# Side-chain replacements in a minibinder against a Streptomyces DUF6879 protein

A tryptophan on one strand of the target, a DUF6879 domain-containing protein from Streptomyces, lay where a strand and a helix of the 94-residue minibinder met its surface. All structures and changes in binding described here were computed, and none was measured.

Target sequence: MEPWTRLIRRVTGEGKTVRRVRVVTEPHTPYIQWEHTTTALDEEAGEEIRWLPRHRLPESITFPVGGNDWWLYDDRLLAVGHFGPDGRVLGSELIEDPDTVAECVRLRDLLWSAAIPHPEYKP

Starting binder: MPPFEIFLVEDDEPPPPLSPEQVRRLRREFRRIRRDAREAAEDPDEFIDPEELERAHDPPPSSPEEQHRVRRLFEIYILLFIEKRRREEARRRR

That tryptophan was Trp71. The binder's first strand ran between target residues 17–23 and 68–74, making backbone hydrogen bonds on both sides. Its third helix reached from target Pro30 and Trp34, past Trp71, to Arg76. Each variant was built on the best design so far, called the template, and compared with it. Replaced residues always belong to the binder, and their contact partners to the target.

## Phe74 to Tyr

Phe74, on the third helix, rested against target Gly81, Phe83, Val89 and Ser92. Its replacement with Tyr was predicted to be beneficial. The ring kept these neighbors and added hydrogen bonds to Ser92 and the Gly81 backbone, suggesting that this pocket had polar partners ready for a hydroxyl. The variant became the template.

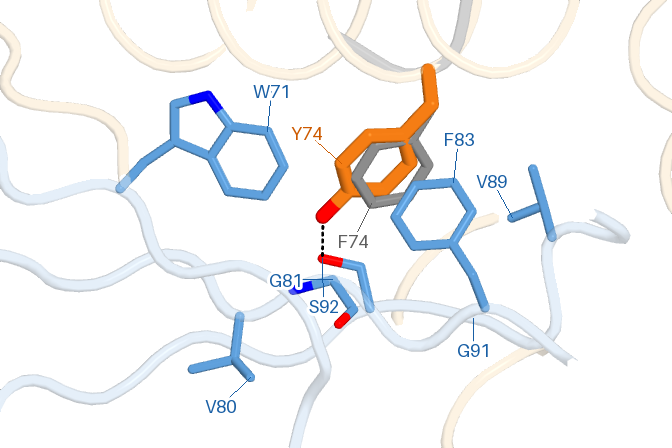
Phe74 to Tyr, with the old side chain in gray, the new one in orange, and target residues including Gly81, Phe83 and Ser92 in blue. These views use one predicted model apiece and draw its polar contacts as dashes; the discussion ignores those that don't recur across predictions.

## Asp11 to Ser, Tyr74 to Phe and Ile76 to Thr

Asp11, on the strand, formed a salt bridge with target Arg54 and touched Val23 and Phe63. Tyr74 bonded to Gly81 and Ser92, and Ile76 lay against Pro3, Trp4 and Leu7. The calculation disfavored this variant. Ser11 offered Arg54 only a neutral hydrogen bond, Phe74 gave up the hydroxyl's bonds, and Thr76 hardly reached its neighbors. The previous variant implicated the lost hydroxyl, though the other replacements may have contributed.

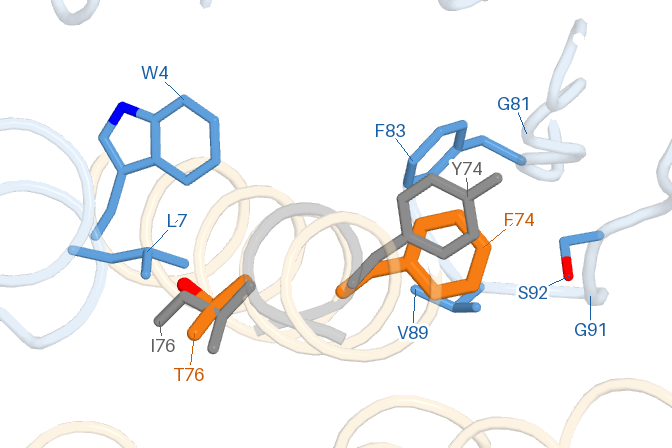
Tyr74 to Phe and Ile76 to Thr, with target Gly81, Ser92, Trp4 and Leu7.

## Ala56 to Ser, Pro59 to Thr and Ile76 to Gln

Ala56, on the second helix, only brushed target Arg88 and Val89, and Pro59, in the following loop, had no lasting partner. Ile76 met Pro3, Trp4 and Leu7. Together the replacements were favored by the calculation. Ser56 hydrogen-bonded to the Val89 backbone, Thr59 grazed Arg88, and Gln76 bonded to the Trp4 backbone while still touching Pro3 and Leu7. The new bonds plausibly helped, but no replacement was tested alone. All three were carried into the new template.

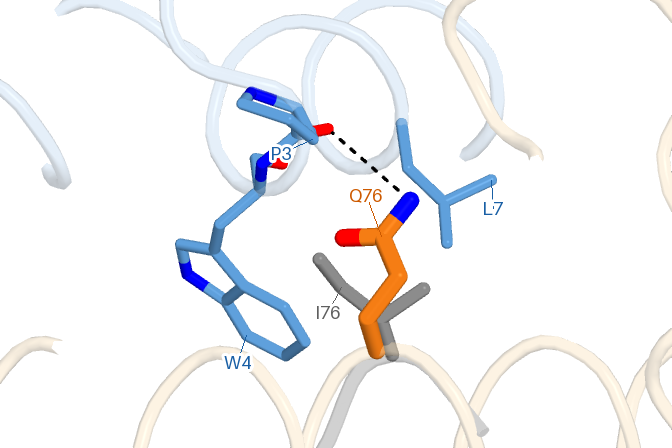
Ile76 to Gln beside target Pro3, Trp4 and Leu7.

## His57 to Leu, Gln76 to Ala and Ile78 to Pro

His57, on the second helix, hydrogen-bonded with target Arg88 and Val89. Gln76 bonded to the Trp4 backbone, and Ile78 leaned on Trp71. This combination was predicted to be strongly deleterious. Leu57 and Ala76 lost those hydrogen bonds, and Pro78 contacted Tyr73, Ala79 and Leu94 instead of Trp71. Proline lacks the amide hydrogen needed in mid-helix, making it a likely but unproven culprit.

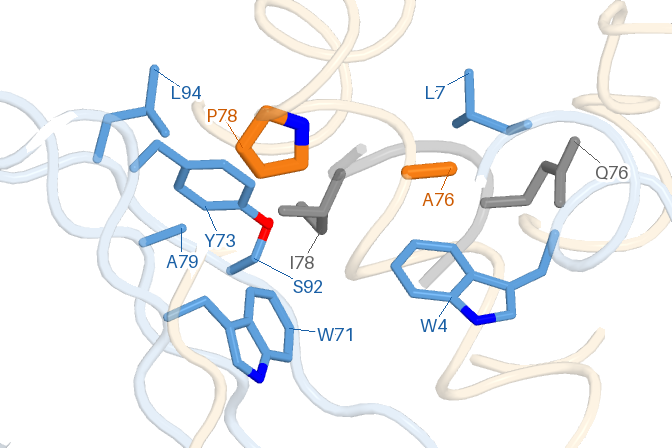
Ile78 to Pro and Gln76 to Ala, with target Trp71, Tyr73, Leu94 and Trp4.

## Phe7 to Leu, Leu18 to Gln and Glu29 to Asn

Phe7, on the strand, sat among target Arg19, Val21, Trp70, Arg108, Leu111 and Trp112. Leu18, in a loop, touched His82, and Glu29, on the first helix, lay along Ser92 and Glu93. The variant was disfavored by the calculation. Leu7 kept its backbone pairing, but its side chain reached only the arginines. Gln18 hydrogen-bonded to His82, and Asn29 largely withdrew. An underfilled aromatic pocket at position 7 was a reasonable explanation, though it was not isolated.

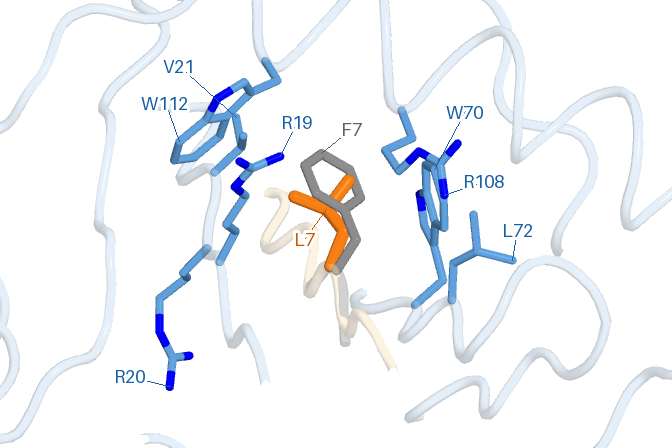
Phe7 to Leu among target Arg19, Val21, Trp70, Arg108 and Trp112.

## Phe4 to Tyr

Phe4, at the start of the strand, contacted target Val11, Lys16 and Tyr73. Tyr here was predicted to be neutral, and the template was kept. The new ring retained Lys16 of these neighbors, and the backbone still paired with Thr17. Unlike at position 74, the hydroxyl found no hydrogen-bond partner, which may explain why it added nothing.

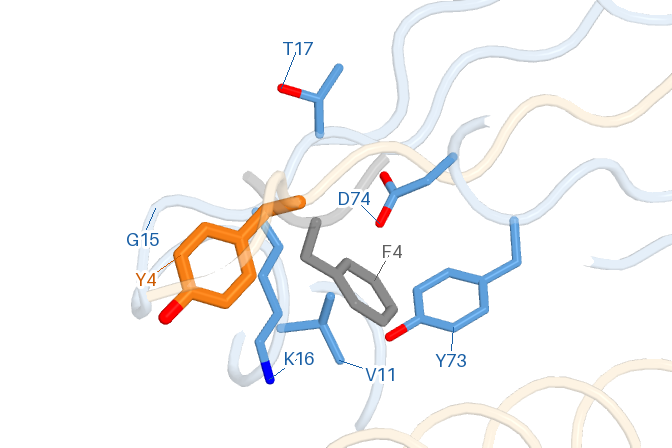
Phe4 to Tyr near target Val11, Lys16 and Tyr73.

## His57 to Phe

His57 lay against target Val89 and hydrogen-bonded to its backbone and to Arg88. The calculation had no real preference between His and Phe, so His stayed. Phe57 lost the hydrogen bonds but still covered Val89, suggesting that a nonpolar contact could suffice here.

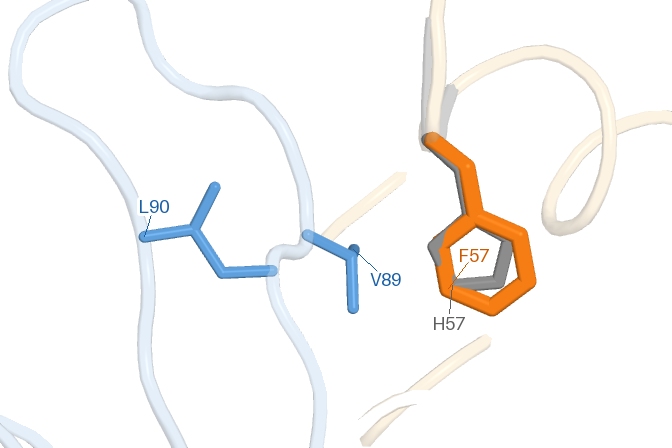
His57 to Phe next to target Val89 and Leu90.

## Glu75 to Asp

Glu75, on the third helix, touched target Trp4 and Trp71 and formed a salt bridge with Arg20, close to the like-charged Asp69. Shortening it to Asp was predicted to be neutral and was not adopted. All of these interactions persisted, so the carboxylate apparently could reach Arg20 from either length of side chain.

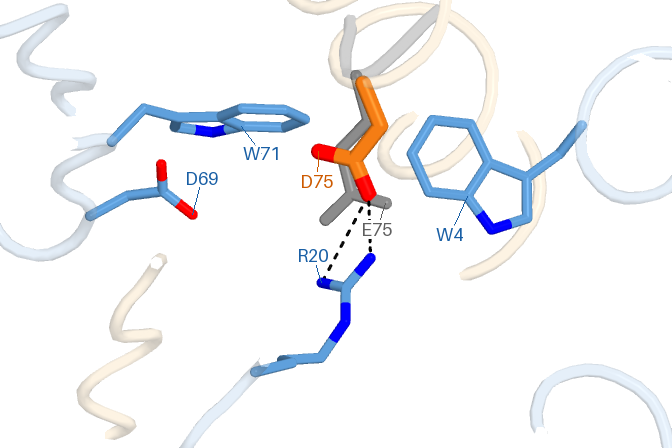
Glu75 to Asp with target Trp4, Arg20, Asp69 and Trp71.

## Glu5 to Val, Glu10 to Asp and Pro61 to Gln

On the strand, Glu5 formed salt bridges with target Arg19 and Arg108, and Glu10 with Arg20 and Arg22. Pro61, in a loop, touched Gly87. The three replacements were predicted to be deleterious as a group. Val5 lost its salt bridges and leaned on Lys16. Asp10 kept its own but lay near the acidic Asp69, while Gln61 gained a backbone bond with Asp86. Lost attraction at position 5 or repulsion at position 10 could have been responsible.

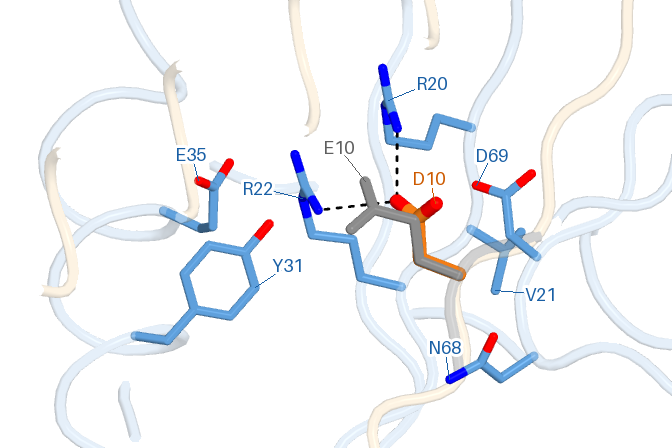
Glu10 to Asp near target Arg20, Arg22 and Asp69.

## Ile6 to Val, Leu8 to Ala and His57 to Tyr

Strand residue Ile6 contacted target Val18, Trp71 and Tyr73, and Leu8 contacted Arg20 and Trp71. His57 lay on Val89. The outcome was predicted to be neutral, leaving the template unchanged. Val6 and Ala8 both still touched Trp71 and kept their backbone hydrogen bonds, and Tyr57 stayed on Val89. This stretch of strand may have relied more on backbone pairing than on side-chain bulk.

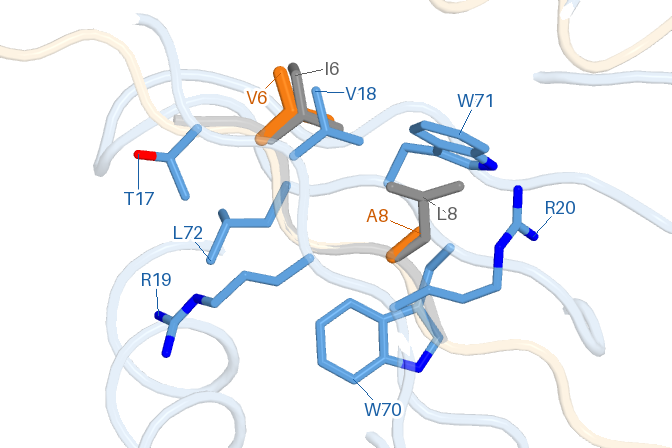
Leu8 to Ala and Ile6 to Val beside target Val18, Arg20 and Trp71.

## Leu8 to Ala

Leu8, which touched target Arg20 and Trp71, was next replaced alone. The calculation neither favored nor disfavored Ala, and Leu was retained. Ala8 kept both neighbors and its backbone bonds with Arg19 and Val21, supporting the inference that a large side chain was unnecessary here.

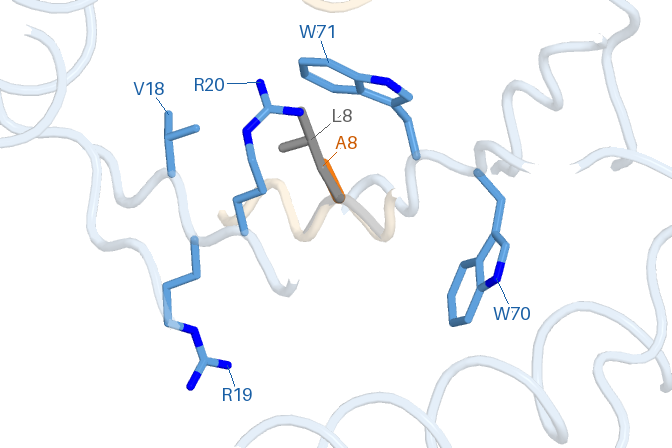
Leu8 to Ala with target Arg19, Arg20 and Trp71.

## Phe30 to Gln, Tyr74 to His and Glu89 to Tyr

Phe30, on the first helix, covered target Val89, Gly91 and Ser92, adjoining the pocket where Tyr74 bonded to Gly81 and Ser92. Glu89, late in the third helix, paired with Arg76 and hydrogen-bonded to Tyr73. The calculation disfavored the variant. Gln30 and His74 each bonded to Ser92, but Gln30 lost Val89 and His74 lost Gly81. Tyr89 traded the salt bridge for a hydrogen bond. Poorer coverage around the pocket may have mattered, although the effects could not be separated.

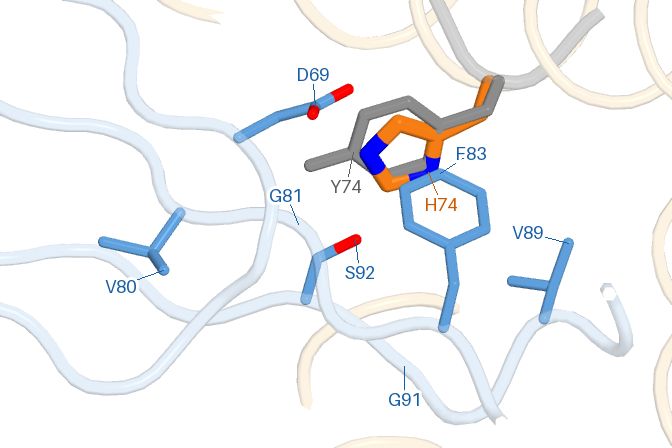
Tyr74 to His among target Gly81, Phe83 and Ser92.

## Pro3 to Gln, Pro64 to Arg and Glu75 to Leu

Pro3, just before the strand, scarcely met target Asp74. Pro64, at the start of the third helix, rested on Pro30 and Trp34, and Glu75 paired with Arg20. A strongly deleterious effect was predicted. Gln3 remained peripheral, Arg64 added contact with Tyr31, and Leu75 stayed against Trp4 and Trp71 without the salt bridge. Removing the acid from beside Arg20 was one possible cause, and losing the helix's opening proline was another.

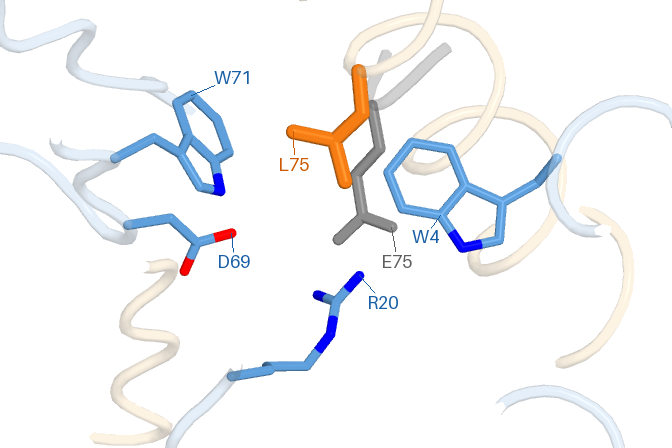
Glu75 to Leu with target Trp4, Arg20 and Trp71.

## Asp11 to Val, Pro64 to Phe and Phe81 to Trp

Asp11 paired with target Arg54 and made a backbone bond with Asn68. Pro64 touched Pro30 and Trp34, and Phe81, on the third helix, touched Leu94. This variant was heavily disfavored by the calculation. Val11 lost both interactions and met Gly67 and Asp69 instead, while Phe64 additionally reached Tyr31 and Trp81 reached Leu77. The end of the strand may have been unsettled, but either larger ring could also have fitted poorly.

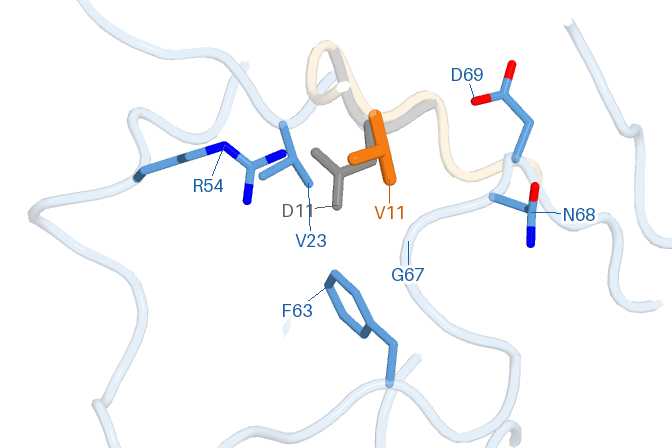
Asp11 to Val near target Arg54, Gly67, Asn68 and Asp69.

## Glu10 to Gln

Glu10 formed salt bridges with target Arg20 and Arg22 but also lay near the acidic Glu35. Gln was predicted to be neutral and was not carried forward. It hydrogen-bonded to both arginines and to Tyr31. These bonds, with relief from the nearby negative charge, probably offset the lost salt bridges.

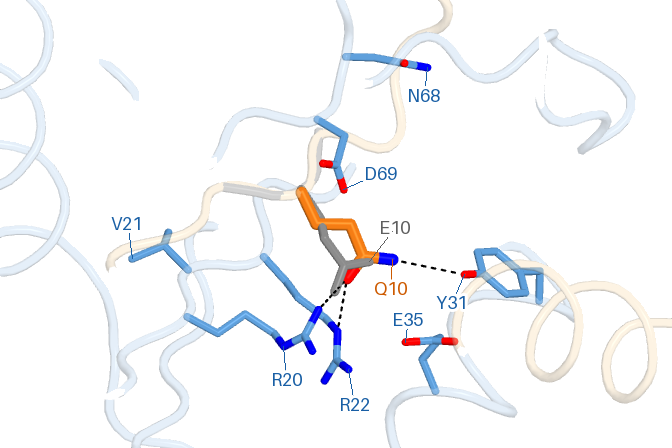
Glu10 to Gln with target Arg20, Arg22, Tyr31 and Glu35.

## Pro16 to Asn, Asp58 to Lys and Tyr74 to Lys

Pro16, in a loop, grazed target Gly66, and Asp58, on the second helix, grazed Arg88. Tyr74 occupied the pocket of Gly81, Phe83 and Ser92. The calculation strongly disfavored this set. Asn16 and Lys58 made little or no contact. Lys74 touched Phe83 and formed a salt bridge with Asp69, but abandoned Gly81 and Ser92. The new charge pair was probably a poor substitute for the ring and hydroxyl, though the other replacements could share the blame.

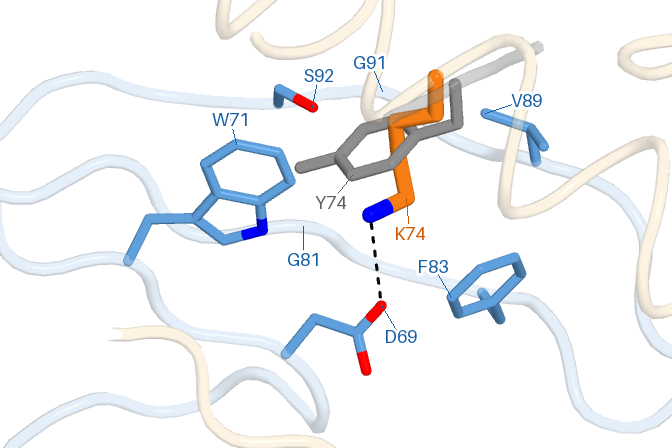
Tyr74 to Lys with target Asp69, Gly81, Phe83 and Ser92.

## Phe81 to Thr

The only target partner of Phe81 was Leu94. Replacement with Thr was predicted to be strongly deleterious. Thr81 made no lasting contact, and in the binder's first helix Leu26 lost its backbone bond with target Ser92. The ring may therefore have both covered Leu94 and supported the neighboring helix. Threonine's weak helix propensity could have added to the cost.

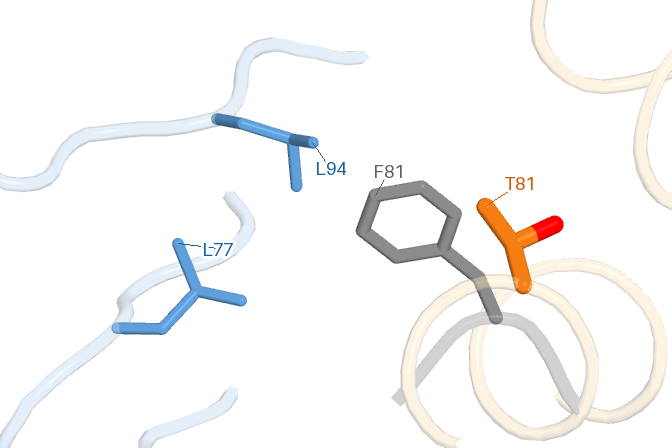
Phe81 to Thr beside target Leu77 and Leu94.

## Pro64 to Tyr

Pro64 lay against target Pro30 and Trp34. Tyr at this position was disfavored by the calculation. It kept both neighbors and added Tyr31, as Arg and Phe had, so its own contacts did not explain the result. Proline suits the first turn of a helix, and its rigidity may have been worth more than added surface.

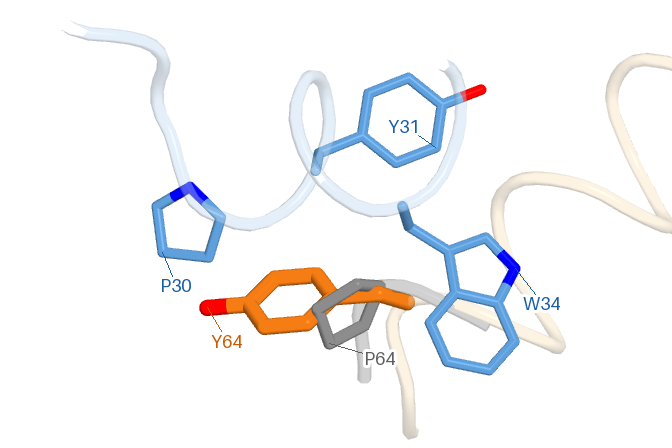
Pro64 to Tyr against target Pro30, Tyr31 and Trp34.

## Glu89 to Asp

Glu89 formed a salt bridge with target Arg76 and a hydrogen bond with Tyr73. The shorter acid was predicted to be neutral, and the template stood. Asp89 kept the salt bridge without the hydrogen bond, suggesting that the bond to Tyr73 contributed little.

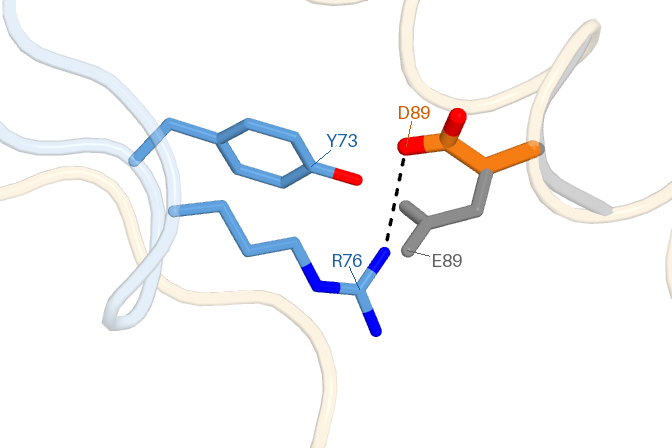
Glu89 to Asp near target Tyr73 and Arg76.

## The final template and what the predictions favored

The best design came from the third variant. It carried Ala56 to Ser, Pro59 to Thr, Phe74 to Tyr and Ile76 to Gln. Its interface was modelled with confidence, and it was predicted to bind better than the starting design.

Final binder: MPPFEIFLVEDDEPPPPLSPEQVRRLRREFRRIRRDAREAAEDPDEFIDPEELERSHDTPPSSPEEQHRVRRLYEQYILLFIEKRRREEARRRR

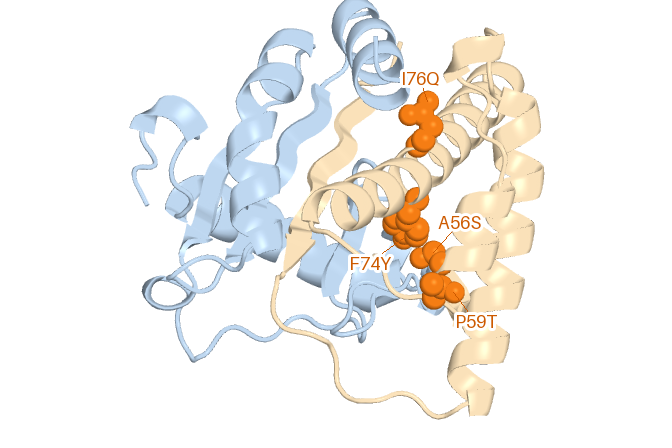
The final complex, with the target in pale blue, the binder in pale orange and the side chains that differ from the start as orange spheres.

The predictions favored a binder with a strand paired on both sides and a long helix lying across target Trp71. The clearest preferences came from single replacements on that helix. Binder position 74 favored Tyr, with its ring against target Phe83 and its hydroxyl near Gly81 and Ser92. Position 81 strongly favored Phe over Thr beside target Leu94, and position 64 favored Pro over Tyr.

Grouped replacements gave less certain support to binder Phe7 in the pocket of target Trp70 and Trp112. The same held for acids at binder positions 5, facing target Arg19 and Arg108; 11, facing Arg54; and 75, facing Arg20. Binder Ser56 and Gln76, which bonded to the target's backbone, were favored as a set with Thr59.

There was predicted latitude for Tyr at binder position 4, Val at 6, Ala at 8, Gln at 10, Phe or Tyr at 57, and Asp at 75 or 89. The calculations argued against shrinking the aromatic anchors, putting nonpolar residues in place of acids that face arginines, placing proline in mid-helix, and exchanging the helix's opening proline for a bulky side chain.